# Minibinder design against a Bet v I/Major latex protein domain

The target is a Bet v I/Major latex protein domain-containing protein from Pentapetalae.

Target sequence: MGVITYDMELACSISPAKMFKAFVLDADNLIPKILPQAIKCVEVLHGDGGPGTIKLITFGEGSQFKSVKHRVDAIDKENFTYSYSIIEGDALMDILESISYEIKIVASPDGGSICKNTSKYHTKGDAKITEEQIKSGKEKASGMFKAVEAYLLANPDAY

Starting binder sequence: GISDEELIETVKRILSEEEQRRYMDLFLELYRTDDEEKIKELYEKLKNNPKARAMYYTVLFLKSQ

In silico complex, binder last:
Amino acid sequence: MGVITYDMELACSISPAKMFKAFVLDADNLIPKILPQAIKCVEVLHGDGGPGTIKLITFGEGSQFKSVKHRVDAIDKENFTYSYSIIEGDALMDILESISYEIKIVASPDGGSICKNTSKYHTKGDAKITEEQIKSGKEKASGMFKAVEAYLLANPDAY
Amino acid sequence: GISDEELIETVKRILSEEEQRRYMDLFLELYRTDDEEKIKELYEKLKNNPKARAMYYTVLFLKSQ
Repeated sequence: MGVITYDMELACSISPAKMFKAFVLDADNLIPKILPQAIKCVEVLHGDGGPGTIKLITFGEGSQFKSVKHRVDAIDKENFTYSYSIIEGDALMDILESISYEIKIVASPDGGSICKNTSKYHTKGDAKITEEQIKSGKEKASGMFKAVEAYLLANPDAY
Repeated sequence: GISDEELIETVKRILSEEEQRRYMDLFLELYRTDDEEKIKELYEKLKNNPKARAMYYTVLFLKSQ
């Protein structure tokens, strides 16, 4: 059993409040709309969207994985933080018990936002996670974040 | 990966018709090429429009699927 922690930061030109609304609060509707080949759909299995909510995320046909269960762990709309965990699904590859994420979106000195993401990979037994597997997850998150940025720039009245 | 048609539809979902007309051929080139020098050259053509610059990273993600 082990925990492997990774941090990343992504910058954008969108305000923290608007980016949080689009990328966190409305992600279940927005991401499948703009990137259906990455995320086909999101279904709430339990809960009302707050902490403890369980969602089934079905990946699109471009993905090597089929689906995961996503648990909402915490939401702070005032400070733009969001924590969630992947608790089941083939993206855990039988080597992970779970992956937990913390997202914080803060103002950039340059007028946009910085999205700070901490990922924790909780491994089964003596299982190891490769740098390639971590890199793939970071690339997916980055691509989705940038797609949301592009959408918001092209649709300034959204959110 | 995705097909060229799926890339075109992705750009259409995200960007306006003006950006589509201006940049779609560049996004298709970016998607299709494995040449690192061409990829850098394409970034230079896209970087000055914030929407195109953001889409550049999305296209790279879609390539890596």

All structures and binding outcomes here are computed predictions, not laboratory measurements.

## Round 1: p.Gln65Asn

The starting design is the first running best. This change shortens its C-terminal Gln65, which rests against Gly62 in a target loop. In the binder, p.Gln65Asn is predicted to weaken binding to the target.

Asn65 forms a hydrogen bond to the backbone of target Gly62, so the contacts alone do not explain the decline. Glutamine's longer reach may matter. Gln65 stays.

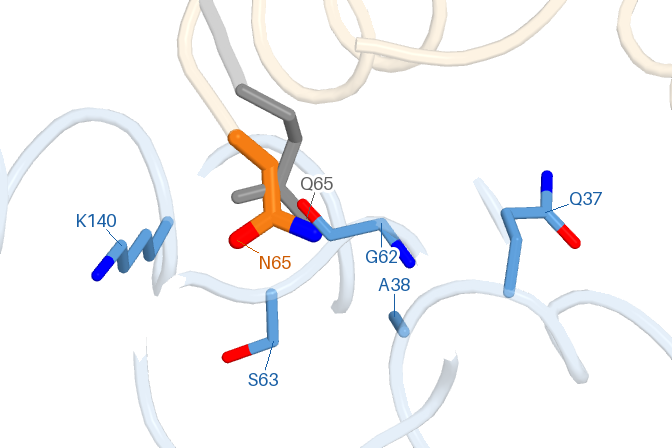
Close-up of p.Gln65Asn, with the old side chain gray, the new one orange, and target Gln37, Ala38, Gly62, Ser63 and Lys140 blue. The close-ups each come from a single predicted structure, whose polar contacts are dashed; the text follows the consensus of the predictions, so the two can differ.

## Round 2: p.Arg13Tyr

Arg13, in binder helix 1, lies against target Pro36. Under p.Arg13Tyr, the predicted affinity moves sharply downward.

The variant has no reliable placement on the target, so its contacts are unknown. A rigid ring may be a poor substitute for arginine's flexible, charged chain beside this target loop. The change is dropped.

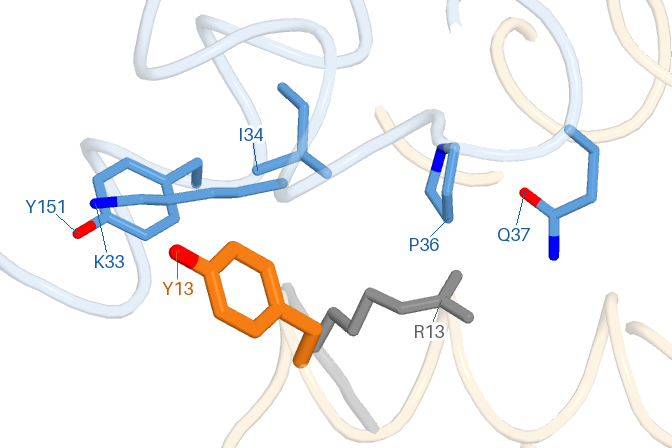
The p.Arg13Tyr change with target Lys33, Ile34, Pro36, Gln37 and Tyr151.

## Round 3: p.Ala54Val

Ala54, in binder helix 4, sits against Lys146, Glu149 and Ala150 on a target helix. If we introduce p.Ala54Val, what we expect to see is much looser binding.

No trustworthy complex emerges. Valine branches close to the backbone and probably needs more room than the two helices leave between them. The running best keeps Ala54.

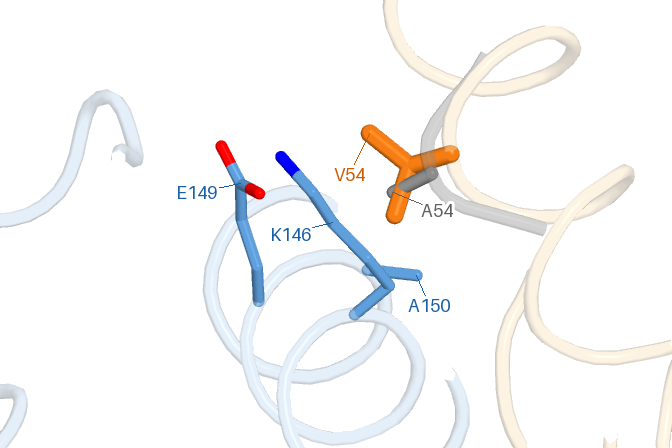
The p.Ala54Val change beside target Lys146, Glu149 and Ala150.

## Round 4: p.Gln65His

An imidazole ring replaces the amide of binder Gln65, the residue touching target Gly62. The prediction for p.Gln65His is weaker binding to the target.

His65 contacts target Lys140 instead, and binder Thr58 loses its hydrogen bond to the backbone of target Gly143. Together with round 1, this suggests that glutamine's length and flexibility suit the terminus better than either replacement. Gln65 remains.

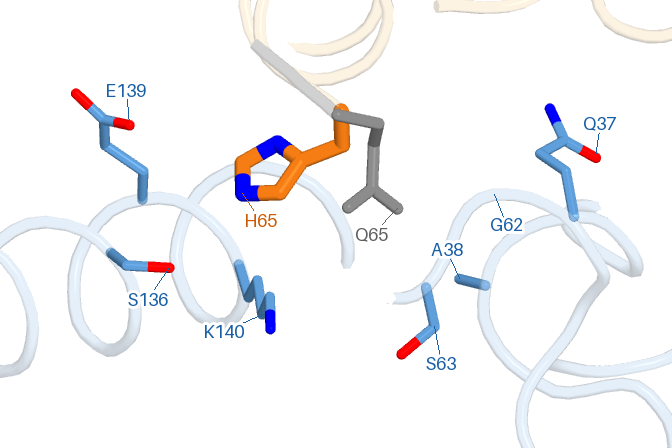
The p.Gln65His change among target residues including Gly62, Ser63, Glu139 and Lys140.

## Round 5: p.Arg13Phe

Binder Arg13, which leans on target Pro36, gives way to a nonpolar ring. Under p.Arg13Phe, the computed affinity moves downward.

Phe13 lies against target Lys33 and Ile34 and leaves Pro36. The penalty is smaller than with tyrosine, but both results suggest that aromatic surface does not make up for arginine's reach or charge. Arg13 is retained.

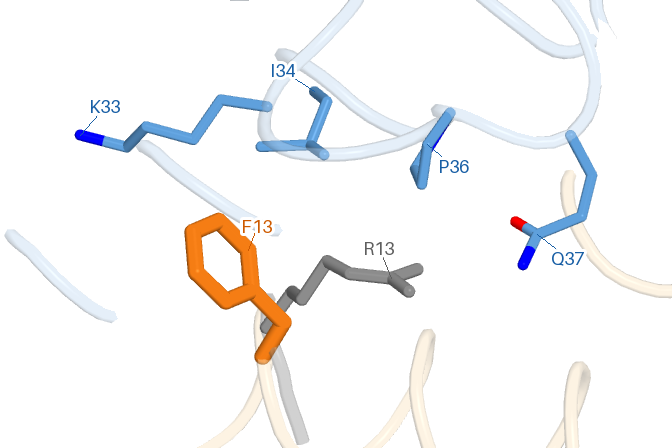
The p.Arg13Phe change with target Lys33, Ile34, Pro36 and Gln37.

## Round 6: p.Leu15Tyr

Leu15, in a binder loop, only grazes target Ala150. If we introduce p.Leu15Tyr, what we see in the prediction is far looser binding.

The modelled arrangement is too uncertain to give contacts. One plausible reading is that this edge of the interface cannot accommodate a large ring. The change is not carried forward.

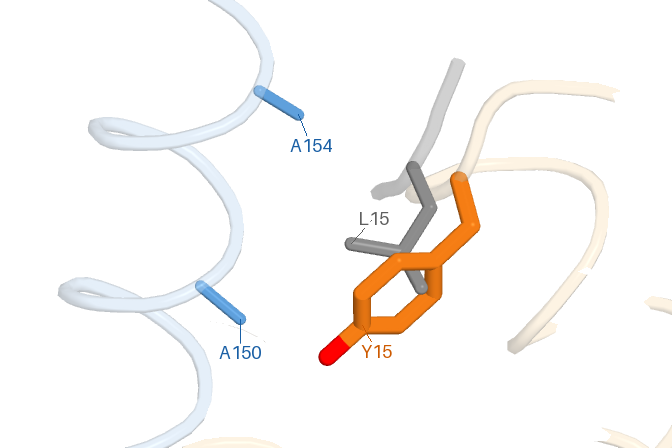
The p.Leu15Tyr change near target Ala150 and Ala154.

## Round 7: p.Thr58Val

Thr58, in binder helix 4, hydrogen-bonds to the target backbone at Gly143 and Ala147 and also rests on Ala147. In the binder, p.Thr58Val is predicted to strengthen binding to the target.

Val58 gives up those hydrogen bonds and fits against target Lys146 and Ala147. Valine has nearly threonine's shape, with a methyl in place of the hydroxyl. Backbone groups within a helix already have hydrogen-bond partners, so nonpolar contact with alanine and the lysine's carbon chain is probably worth more here. This variant becomes the running best.

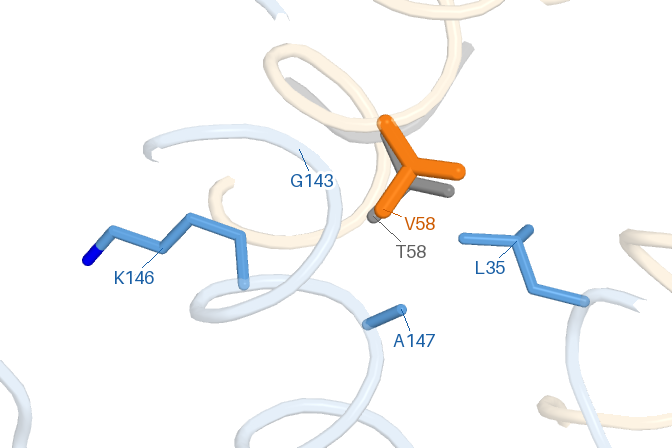
The p.Thr58Val change with target Leu35, Gly143, Lys146 and Ala147.

## Round 8: p.Phe61Gln

In the new running best, Phe61 of helix 4 nestles among target Leu35, Ala38, Glu139, Lys140 and Gly143. Under p.Phe61Gln, the modelled affinity moves downward.

Gln61 holds on to only Glu139 and Gly143. The ring spans the space between a target loop and helix, which a narrower, polar side chain seems unable to fill. Phe61 stays.

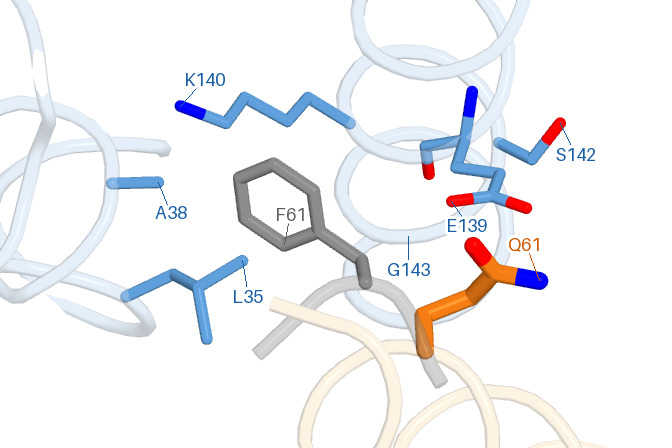
The p.Phe61Gln change among target Leu35, Ala38, Glu139, Lys140, Ser142 and Gly143.

## Round 9: p.Ser64Gly

Ser64, at the end of binder helix 4, forms a hydrogen bond with target Glu139. If we introduce p.Ser64Gly, what we expect to see is roughly steady binding.

Gly64 makes no lasting target contact, and binder Ile2 loses its packing against target Gln37. Neither interaction appears essential, perhaps because both are peripheral and water can replace the serine's hydrogen bond. The running best keeps Ser64.

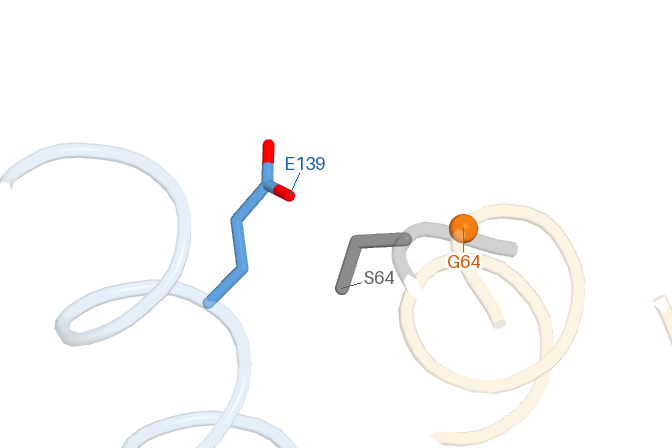
The p.Ser64Gly change beside target Glu139.

## Round 10: p.Ala54Met

Binder Ala54, now touching target Glu149 and Ala150, is exchanged for a long, unbranched residue. The prediction for p.Ala54Met is greatly weakened binding to the target.

The binder cannot be placed with confidence. Since flexible methionine fares badly too, size is a likelier problem than valine's branching alone. The change is discarded.

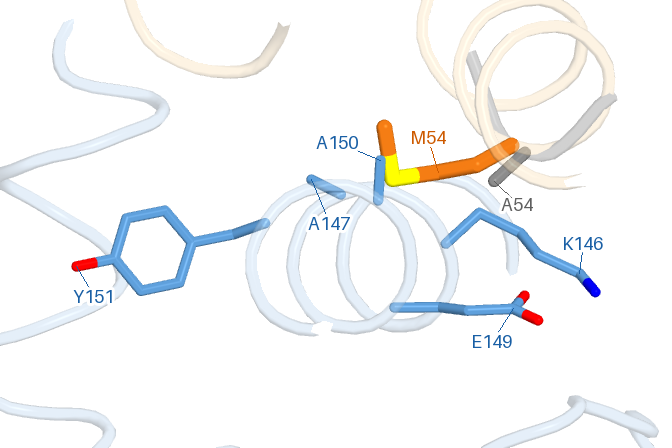
The p.Ala54Met variant laid onto the earlier design's pose, with target residues including Lys146, Glu149 and Ala150.

## Round 11: p.Ala54Tyr

A phenol ring is added to binder Ala54, where it faces target Glu149 and Ala150. Under p.Ala54Tyr, the predicted affinity falls steeply.

There is no dependable bound structure to inspect. Tyrosine can donate a hydrogen bond to glutamate, but here its bulk probably holds the helices apart. Ala54 remains.

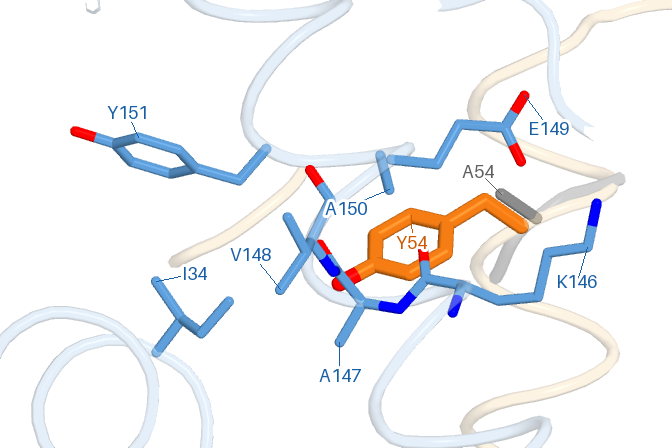
The p.Ala54Tyr variant superimposed on the earlier design's pose, with target residues including Ile34, Glu149 and Ala150.

## Round 12: p.Ala54Trp

Tryptophan brings a broad indole surface to the spot where binder Ala54 meets target Glu149 and Ala150. If we introduce p.Ala54Trp, the computed result is much looser binding.

The new contacts cannot be assigned reliably. Indole needs a pocket or an open surface, and this site seems to offer neither. The running best is unchanged.

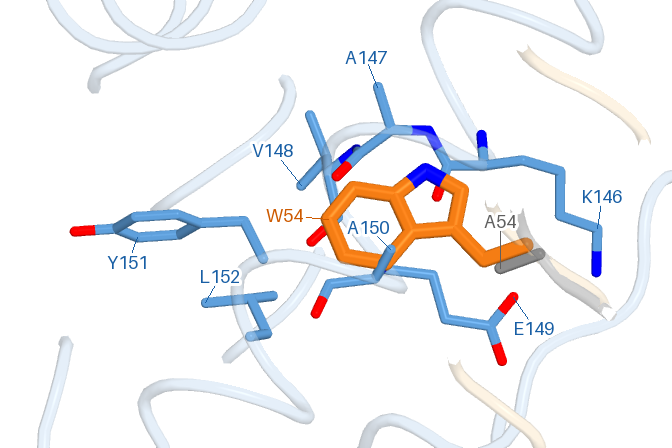
The p.Ala54Trp variant overlaid on the earlier design's pose, with target Lys146 through Leu152.

## Round 13: p.Ala54His

Polar histidine takes the place of binder Ala54 against target Glu149 and Ala150. In the binder, p.Ala54His is predicted to weaken binding severely.

The binding geometry is again uncertain. Branched, flexible, aromatic and polar replacements all share this outcome, and all are larger than alanine, which points to a limit on space. Ala54 is kept.

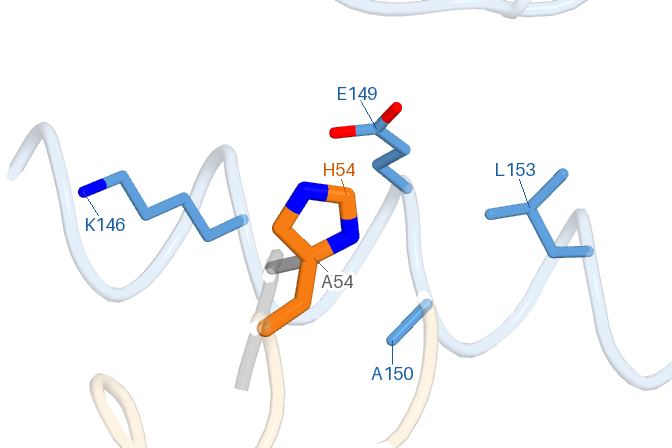
The p.Ala54His change with target Lys146, Glu149, Ala150 and Leu153.

## Round 14: p.Tyr57Trp

Tyr57, in binder helix 4, lies along target Lys146. Under p.Tyr57Trp, the modelled affinity hardly moves.

Trp57 contacts the same lysine. Either ring can apparently cover its side chain, and the larger one finds no additional partner. Tyr57 stays in the running best.

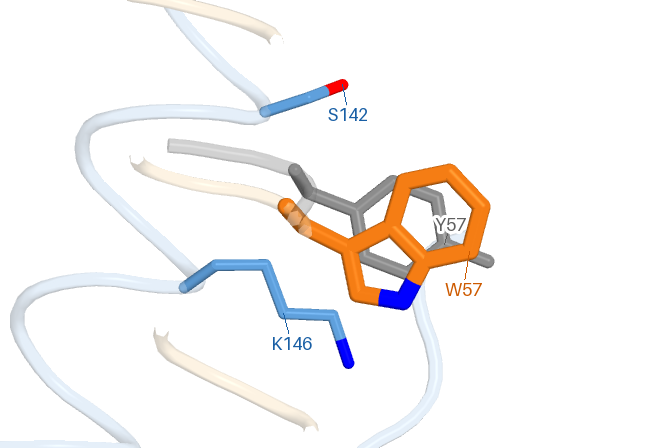
The p.Tyr57Trp change beside target Ser142 and Lys146.

## Round 15: p.Leu15Ala

This change trims binder Leu15, the loop residue that brushes target Ala150. If we introduce p.Leu15Ala, what we expect to see is tighter binding.

Ala15 has only marginal contact with target Ala154, but binder Met55 now settles against target Ala150. The benefit may be indirect, with less bulk in the loop letting helix 4 seat better. That would also fit tyrosine's poor showing in round 6. Ala15 joins Val58 in the running best.

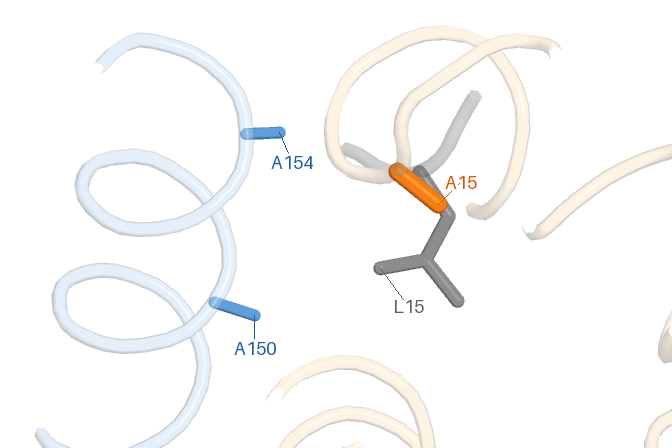
The p.Leu15Ala change near target Ala150 and Ala154.

## Round 16: p.Lys51Met

Lys51, in binder helix 4, touches target Leu153 and is swapped for an uncharged chain of similar length. The prediction for p.Lys51Met is stronger binding to the target.

Met51 covers target Ala150, Leu153 and Ala154, a nonpolar patch that probably suits methionine better than a charged amine. Elsewhere, binder Glu6 gains a hydrogen bond to target Gln37, binder Ile14 reaches target Ala147, and binder Ala54 regains target Lys146. Met51 is carried forward with Ala15 and Val58.

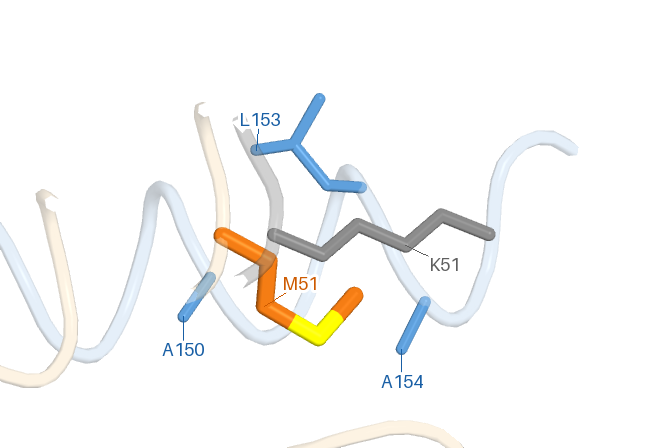
The p.Lys51Met change with target Ala150, Leu153 and Ala154.

## Round 17: p.Ile14Val

Ile14, in binder helix 1, sits among target Ile34, Ala147, Ala150 and Tyr151. Under p.Ile14Val, the computed affinity moves downward.

Val14 no longer reaches Ile34, though it keeps the other partners. Target Gln37 loses its hydrogen bond with binder Glu6 and its contact with binder Phe61, while binder Ile2 and Gln65 return to target Gln37 and Gly62, respectively. Isoleucine's extra carbon probably helps fill this hydrophobic site and set the binder's position. Ile14 is retained.

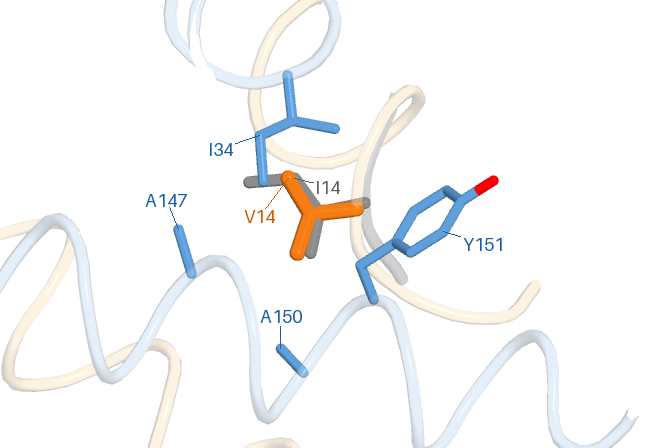
The p.Ile14Val change among target Ile34, Ala147, Ala150 and Tyr151.

## Round 18: p.Ile2Val

Ile2, in the binder's N-terminal loop, makes only glancing contact with target Gln37. If we introduce p.Ile2Val, the prediction shows essentially steady binding.

Val2 skims Gln37 in the same way. Losing a carbon likely matters little at such a loosely engaged position, unlike the same substitution at binder position 14. Ile2 stays.

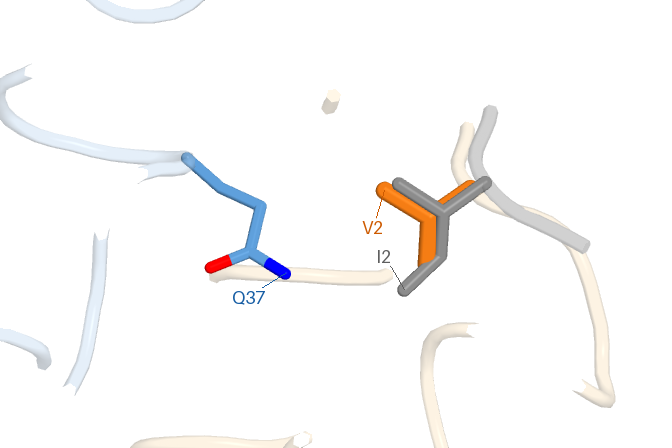
The p.Ile2Val change beside target Gln37.

## The final design

The overall best comes from round 16 and carries p.Leu15Ala, p.Lys51Met and p.Thr58Val. It is predicted to bind far better than the starting design, and its interface is modelled with confidence.

Final binder sequence: GISDEELIETVKRIASEEEQRRYMDLFLELYRTDDEEKIKELYEKLKNNPMARAMYYVVLFLKSQ

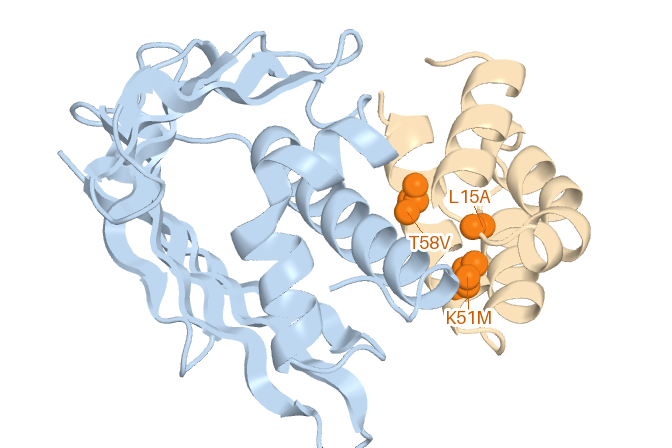
The whole final complex, with the target pale blue, the binder pale orange, and side chains that differ from the start as orange spheres.

## What this target wants from a binder

The predictions favor a close-fitting, mostly nonpolar face on binder helix 4, set against the target helix from Lys140 to Ala154. On the binder, they prefer methionine to lysine at 51, alanine to every larger residue tried at 54, valine to threonine at 58, and phenylalanine to glutamine at 61. Tyrosine and tryptophan serve about equally at 57. Binder Met55 and Leu62 also touch the target but are untested.

In binder helix 1, the predictions favor isoleucine at 14, which reaches target Ile34, and arginine at 13, against target Pro36. Binder Glu6 and Thr10, also untested, hydrogen-bond to target Gln37. A small side chain is preferred at binder loop position 15.

The largest predicted penalties come from added bulk at binder position 54 and from tyrosine at 13 or 15. Phenylalanine at 13, valine at 14, and asparagine or histidine at 65 are also best avoided, while trimming Ile2 or Ser64 makes little difference. Across these rounds, the predictions reward snug nonpolar packing more consistently than an individual hydrogen bond.